# Editing a nanobody against the spore coat protein GerQ

The target was spore coat protein GerQ from Bacillota, possibly a single domain of it.

Target: MEQSYVENILRLNKGKYGKFYVSFPDSVEWKDKIFTGVVEQAGRDHLIISDPSTGKWYLILMIYLNYVEFEENINYSPDFTLKGL

Starting nanobody, numbered sequentially along the chain: EVQLVESGGGVVQPGGSLRLSCAASGSTISNSLLAWYRQAPGKQRELVALITPDGFIKSADSVKGRFTISRVNAKDTVYLQMNSLRPEDTALYYCYMLLFSEDPNSRYWGQGTLVTVSS

This is the structural model for those sequences.
Amino acid sequence: MEQSYVENILRLNKGKYGKFYVSFPDSVEWKDKIFTGVVEQAGRDHLIISDPSTGKWYLILMIYLNYVEFEENINYSPDFTLKGL
Amino acid sequence: EVQLVESGGGVVQPGGSLRLSCAASGSTISNSLLAWYRQAPGKQRELVALITPDGFIKSADSVKGRFTISRVNAKDTVYLQMNSLRPEDTALYYCYMLLFSEDPNSRYWGQGTLVTVSS
């Protein structure tokens, strides 16, 4: 259920530019990393971003994603129906 | 098919201005990230500026305050206004479109327009 909500929020923000904060608690050498890019696709267990400045793509596993900093407002409610108006 | 056609390049003196245009055909641009890249001889292609579907703009530090990317969705056109041009801005400038309407997303490149800044 929680991954479904994160997946849905990321899907609503496809095409937005952001910083993706990733942690690998079991690694000694590579513990924290920030990835920059545009949201290309979100799935149940993964996120695909592309970085326009480097041409690189990242497949990020949701289990390692701490949080995302977007440069734009976050969309989180796609259906905004005002009943009774 | 989707095509991107750049125009507006040319030869200009240092301190001058140019406006690049990129017209898209075969698709609207409203659901797209649009960008300008440039490549000087012997160098790697670098991002100059991008504009997201919702209007967020990111520019390379080397062009901030001098270059402005904009889009007019009704004309399916993206622009690059280039002011205070320097010799190091000499490059082939490419229009780029990342279209988010399908899965997987589609990417398109223009053929490029040459900008030469020399005295």

All structures and outcomes here were computed, and binding was never measured.

## Round 1

The binder's CDR3 received methionine in place of Leu98, proline in place of Phe100 and glutamate in place of Asp103. Leu98 had grazed the target's Glu40, Phe100 had lain against its Lys14, Gly15 and Val38, and Asp103 had hydrogen-bonded to its Gln41. Predicted binding was far weaker than for the starting design, with no reliable docking. Losing the broad aromatic ring may have contributed.

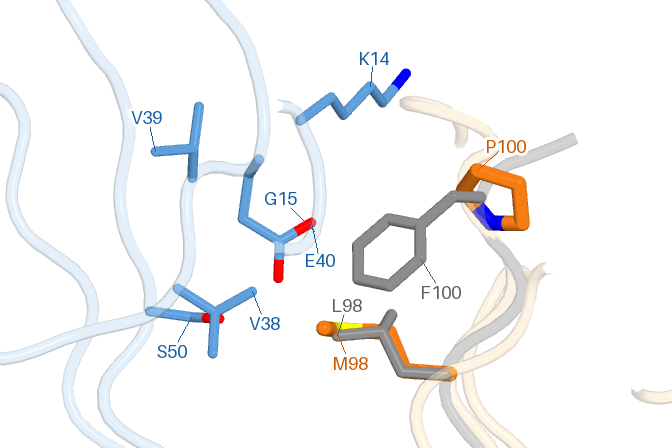
Pro100 and Met98 on the earlier pose near target Lys14, Gly15, Val38 and Glu40, with old side chains gray, new ones orange and target residues blue. These views use one predicted model apiece and draw its polar contacts as dashes; the text follows the consensus of the predictions, so the two can differ.

## Round 2

The edits were arginine in place of Leu33 (CDR1), and threonine in place of Gly55 and alanine in place of Lys58 (CDR2). The old residues had, respectively, rested on the target's Val38, brushed Glu72 and leaned on Tyr17. This was a much poorer predicted binder, and its position was uncertain. A charge beside nonpolar Val38 was one plausible cost.

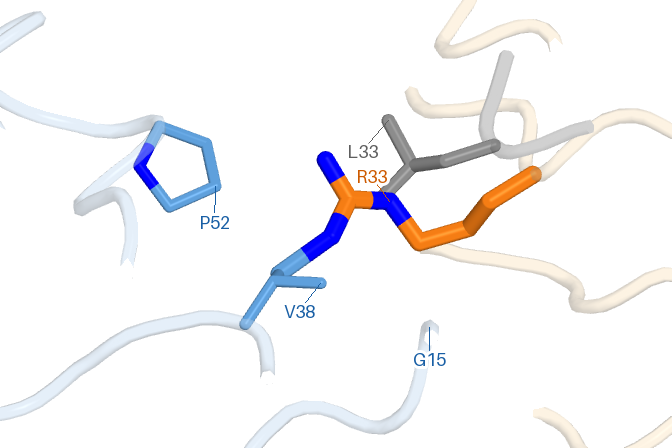
Arginine in place of Leu33, with target Gly15, Val38 and Pro52.

## Round 3

This round tried lysine in place of Phe56, asparagine in place of Leu98 and glycine in place of Asp103. Phe56, in CDR2, had covered the target's Tyr17, Glu71 and Glu72; the other two had met Glu40 and Gln41. Together the edits were expected to hurt badly, and no convincing complex emerged. Lysine might complement the glutamates, but probably could not reproduce the ring's packing.

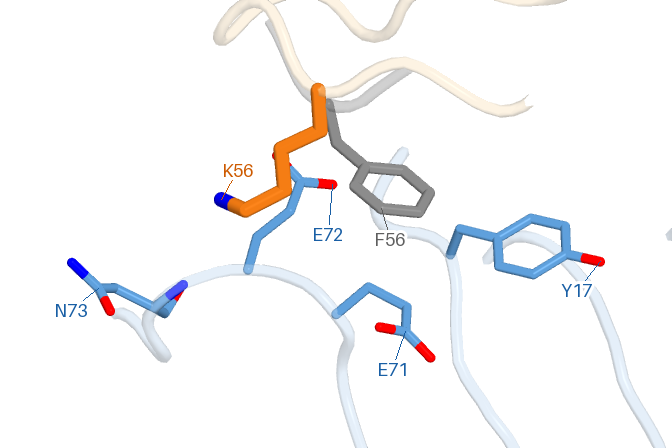
Lysine in place of Phe56 on the earlier pose, with target Tyr17, Glu71 and Glu72.

## Round 4

CDR2 took histidine in place of Pro53, lysine in place of Asp54 and tyrosine in place of Phe56. Pro53 had skimmed the target's Gly15, Asp54 had sat near the similarly charged Glu72, and Phe56 had covered Tyr17, Glu71 and Glu72. The set was predicted to diminish binding sharply. Without a trustworthy pose, the cause stayed unclear, though removing proline could have loosened the loop.

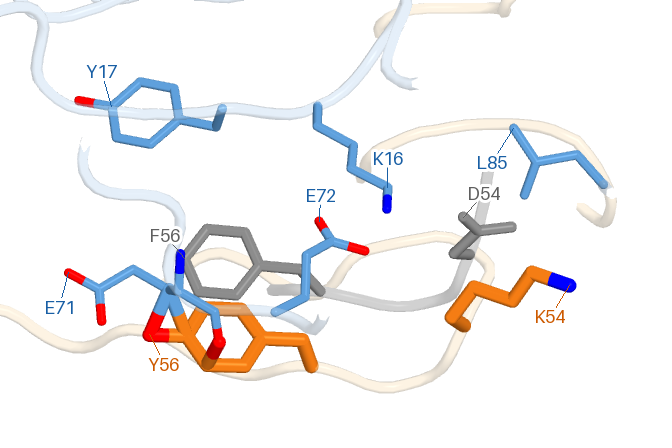
Tyr56 and Lys54, with target Lys16, Tyr17, Glu71 and Glu72.

## Round 5

The sole edit was alanine in place of Thr52, a CDR2 residue hydrogen-bonded to the target's Glu72. Predicted binding became far weaker, and the nanobody could not be placed confidently. Alanine lacks a hydroxyl, suggesting that this bond anchored the loop.

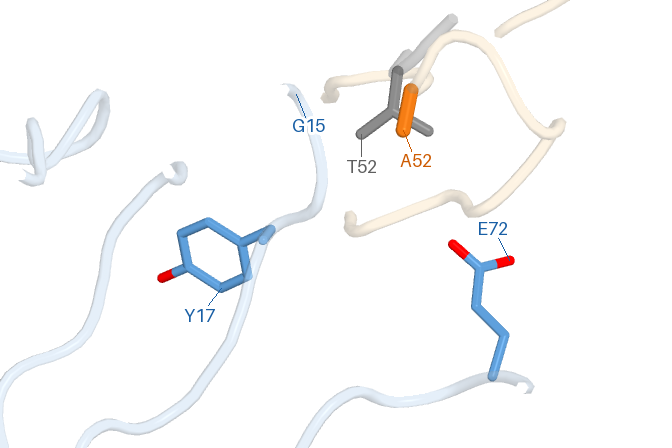
Alanine in place of Thr52, with target Gly15, Tyr17 and Glu72.

## Round 6

With glycine in place of Asp54, the binder shed a negative charge close to the target's Glu72. The result was a better predicted binder and became the running best. Gly54 made only faint contact with Glu72, and the binder's Asp103 lost its bond to the target's Gln41. Relief of charge repulsion probably outweighed that loss.

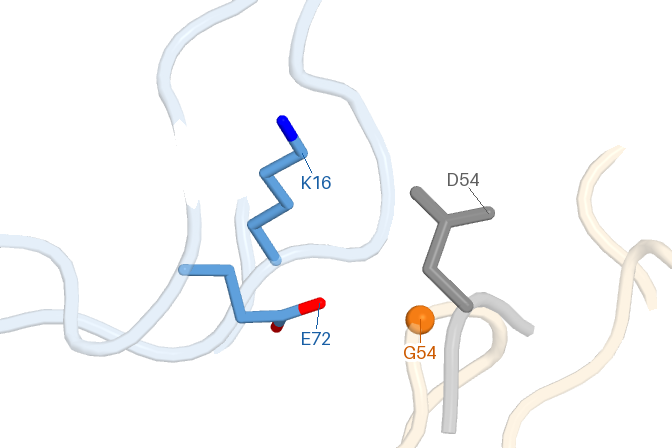
Glycine in place of Asp54, with target Lys16 and Glu72.

## Round 7

Next came methionine in place of Leu33, proline in place of Gly55 and valine in place of Glu102 (CDR3). Leu33 had rested on the target's Val38, while the others had grazed Glu72 and Lys14. Predicted binding fell far below the running best. Met33 shifted to the target's Pro52, Pro55 made no lasting contact, and Val102 still grazed Lys14. The binder's Gly54 gained a backbone bond to Glu72, but its Asn105 lost one to Glu40's backbone. Uncovering Val38 may have been costly.

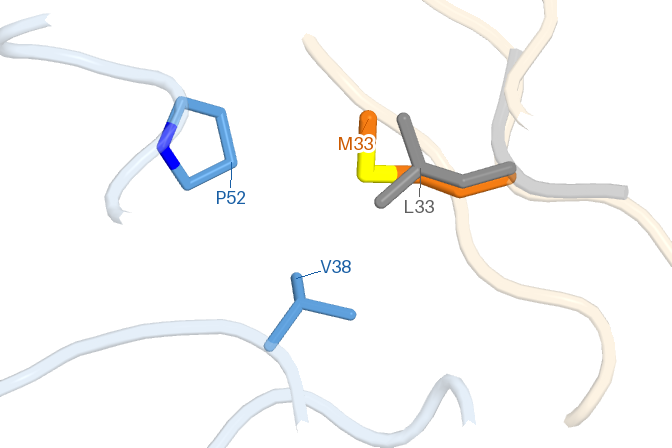
Methionine in place of Leu33, with target Val38 and Pro52.

## Round 8

This variant carried leucine in place of Phe56, lysine in place of Ser101 and serine in place of Asn105. Phe56 had covered the target's Tyr17, Glu71 and Glu72. In CDR3, Ser101's backbone had hydrogen-bonded to Lys14, and Asn105 to Lys14 and to Glu40's side chain and backbone. The combination was expected to hurt. Leu56 kept the same partners, Lys101 lost contact, and Ser105 retained only a bond to Glu40. A new salt bridge from the binder's Lys58 to Glu71 apparently could not offset the thinner hydrogen bonding.

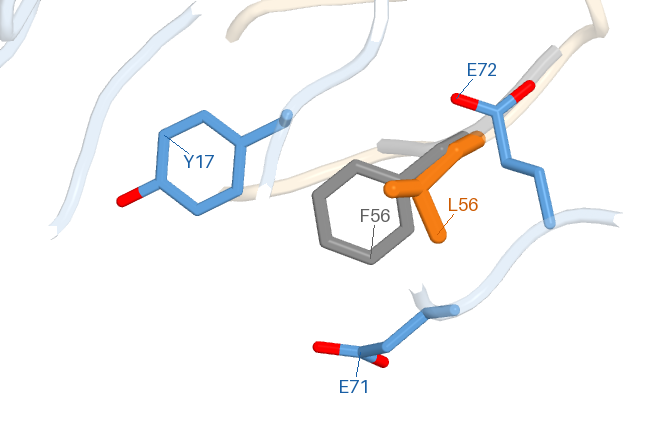
Leucine in place of Phe56, with target Tyr17, Glu71 and Glu72.

## Round 9

The binder received threonine in place of Ile57 (CDR2), isoleucine in place of Leu98 and aspartate in place of Glu102. Ile57 had made no steady contact; the others had brushed the target's Glu40 and Lys14. These edits were predicted to boost binding, and all three entered the running best. Their contacts were essentially unchanged, leaving the gain unexplained.

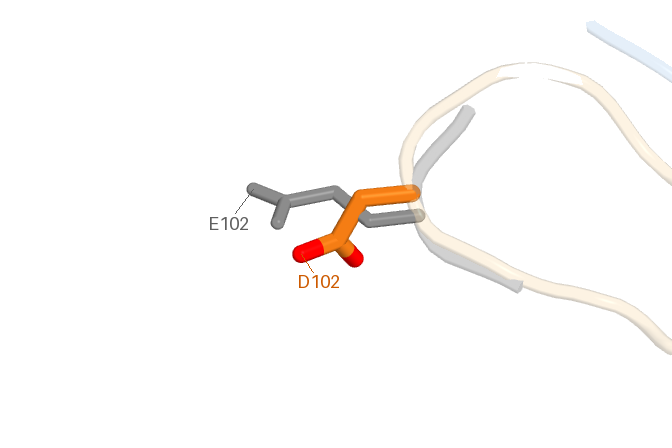
Aspartate in place of Glu102, with no target residue near enough to draw.

## Round 10

Methionine in place of Thr52 altered the binder's hydrogen-bonding partner for the target's Glu72. The variant was a much poorer predicted binder, lacking any dependable pose. Since both a smaller and a larger nonpolar residue had fared badly, the hydroxyl seemed the likeliest requirement.

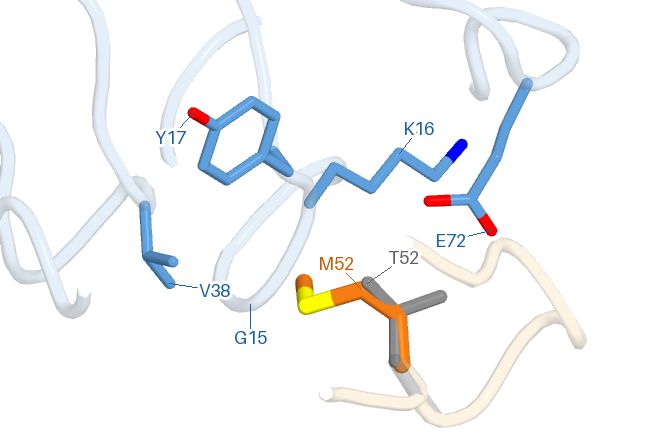
Methionine in place of Thr52 on the earlier pose, with target Tyr17, Val38 and Glu72.

## Round 11

This round tested glycine in place of Ser101, which by then had no persistent target contact. Predicted binding was about the same, so the running best stood. Gly101's backbone bonded to the target's Lys14, apparently adding little.

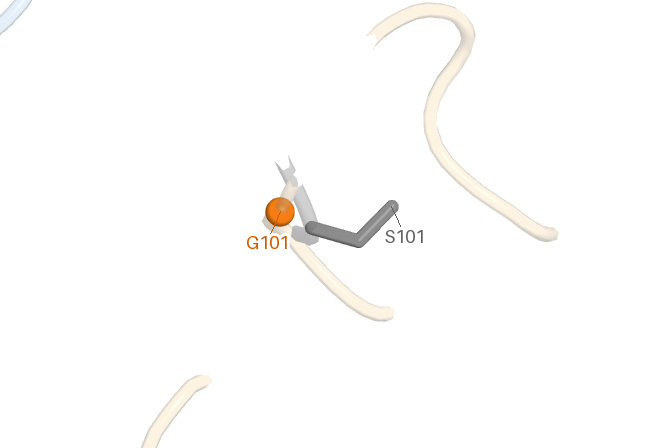
Glycine in place of Ser101, with no target residue within drawing range.

## Round 12

CDR1 received aspartate in place of Ser30, which had no regular target partner. The edit was expected neither to help nor to hurt and was not kept. Asp30 also found no partner, so its charge probably mattered little.

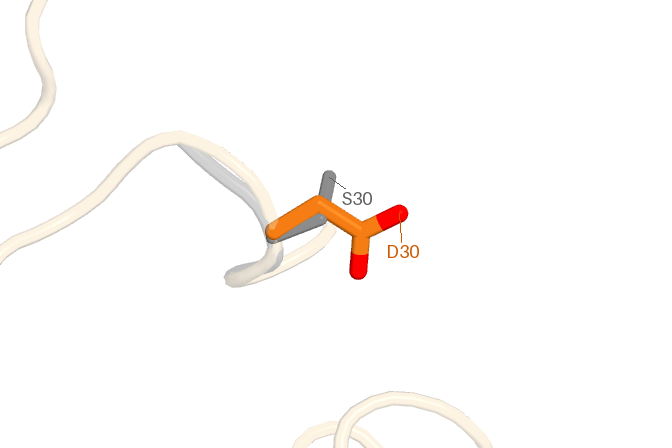
Aspartate in place of Ser30, with no target residue close by.

## Round 13

Serine in place of Thr28 removed a methyl group from another CDR1 position without steady contact. Predicted binding hardly moved, and threonine stayed. Ser28 likewise remained clear of the target, which likely explained the tolerance.

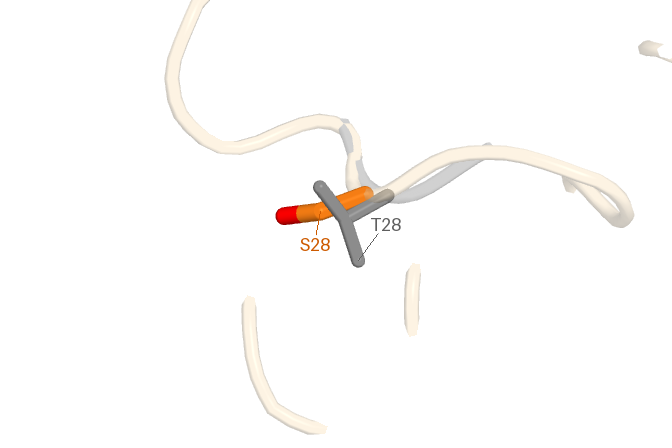
Serine in place of Thr28, with no neighbouring target residue to show.

## Round 14

The edits were valine in place of Phe56, glutamine in place of Phe100 and arginine in place of Asn105. The rings had covered the target's Tyr17 and Val38 patches, and Asn105 had linked Lys14 and Glu40. Predicted binding was much weaker, with no credible docked arrangement. Disturbing three substantial contacts at once was probably too much.

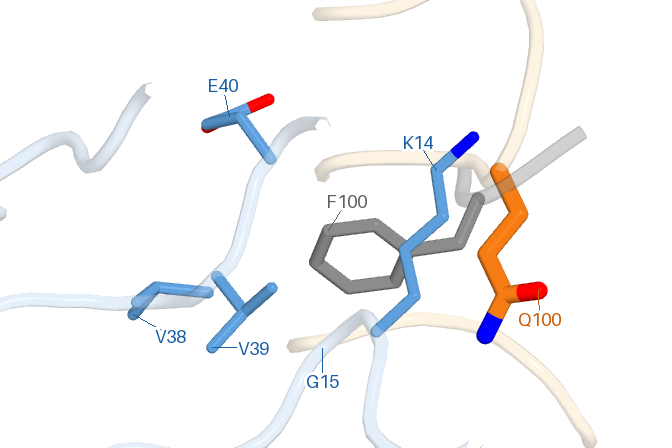
Glutamine in place of Phe100 on the earlier pose, with target Lys14, Gly15 and Val38.

## Round 15

Here the binder had valine in place of Leu50 (CDR2), glutamate in place of Asp102 and alanine in place of Arg107 (CDR3). Leu50 had pressed on the target's Pro52, and Asp102 had grazed Lys14. Arg107 had formed a salt bridge with Glu40, hydrogen-bonded to Ser50 and lain against Trp57. The set was predicted to diminish binding greatly. Val50 only brushed Tyr17, and Glu102 and Ala107 held no contacts, although the binder's Asp103 regained Gln41. Losing arginine's three interactions was a likely contributor.

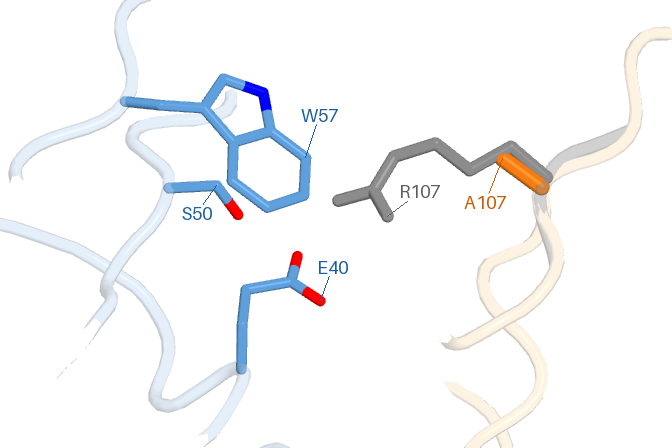
Alanine in place of Arg107, with target Glu40, Ser50 and Trp57.

## Round 16

This round combined methionine in place of Leu33, alanine in place of Gly54 and asparagine in place of Ser101. Leu33 had rested on the target's Val38, Gly54 had skimmed Glu72, and Ser101 had lacked a steady partner. The edits were expected to hurt severely. Ala54 still skimmed Glu72 and Asn101's backbone bonded to Lys14, but Met33 again moved to Pro52 and the binder's Asn105 lost its bonds to Lys14 and Glu40. The resemblance to round 7 cast suspicion on methionine without isolating it.

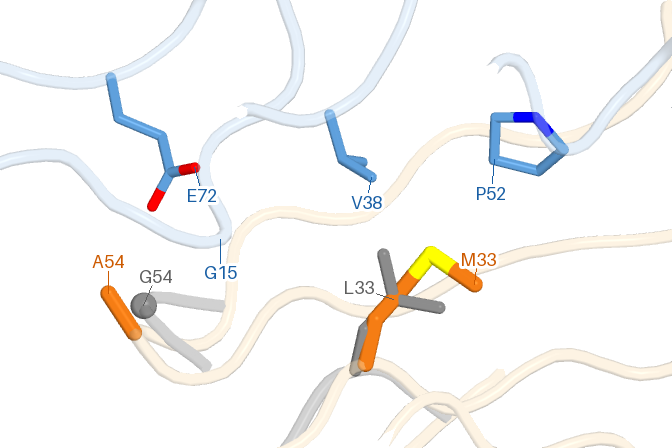
Met33 and Ala54, with target Gly15, Val38, Pro52 and Glu72.

## The resulting design

The overall best came from round 9 and carried Gly54, Thr57, Ile98 and Asp102. It was a far better predicted binder than the start, with a confidently modelled interface.

Final nanobody: EVQLVESGGGVVQPGGSLRLSCAASGSTISNSLLAWYRQAPGKQRELVALITPGGFTKSADSVKGRFTISRVNAKDTVYLQMNSLRPEDTALYYCYMILFSDDPNSRYWGQGTLVTVSS

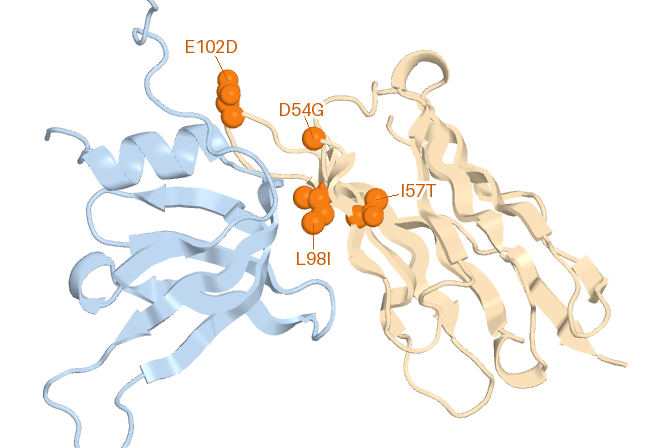
The final complex, with the target pale blue, the binder pale orange and side chains differing from the start as orange spheres.

## What the predictions favored

Single edits gave the clearest lessons, both at the target's Glu72: the predictions favored a hydrogen-bonding threonine at binder position 52 and glycine over a negative charge at 54. Positions 28, 30 and 101 tolerated the lone edits tried.

The other preferences rested on grouped edits. Phenylalanines at binder positions 56 and 100 covered the target's Tyr17 and Val38 patches, with leucines at 33 and 50 against Val38 and Pro52. Asn105 bridged the target's Lys14 and Glu40, while Arg107 supplied positive charge for Glu40 and reach to Ser50 and Trp57. The framework's Tyr37 and Leu47, never edited, also engaged the target's Pro52.

Overall, the predictions favored preserving these anchors and avoiding nonpolar replacements for Thr52, loss of either aromatic ring, longer residues at 33 and shortened side chains at 105 or 107.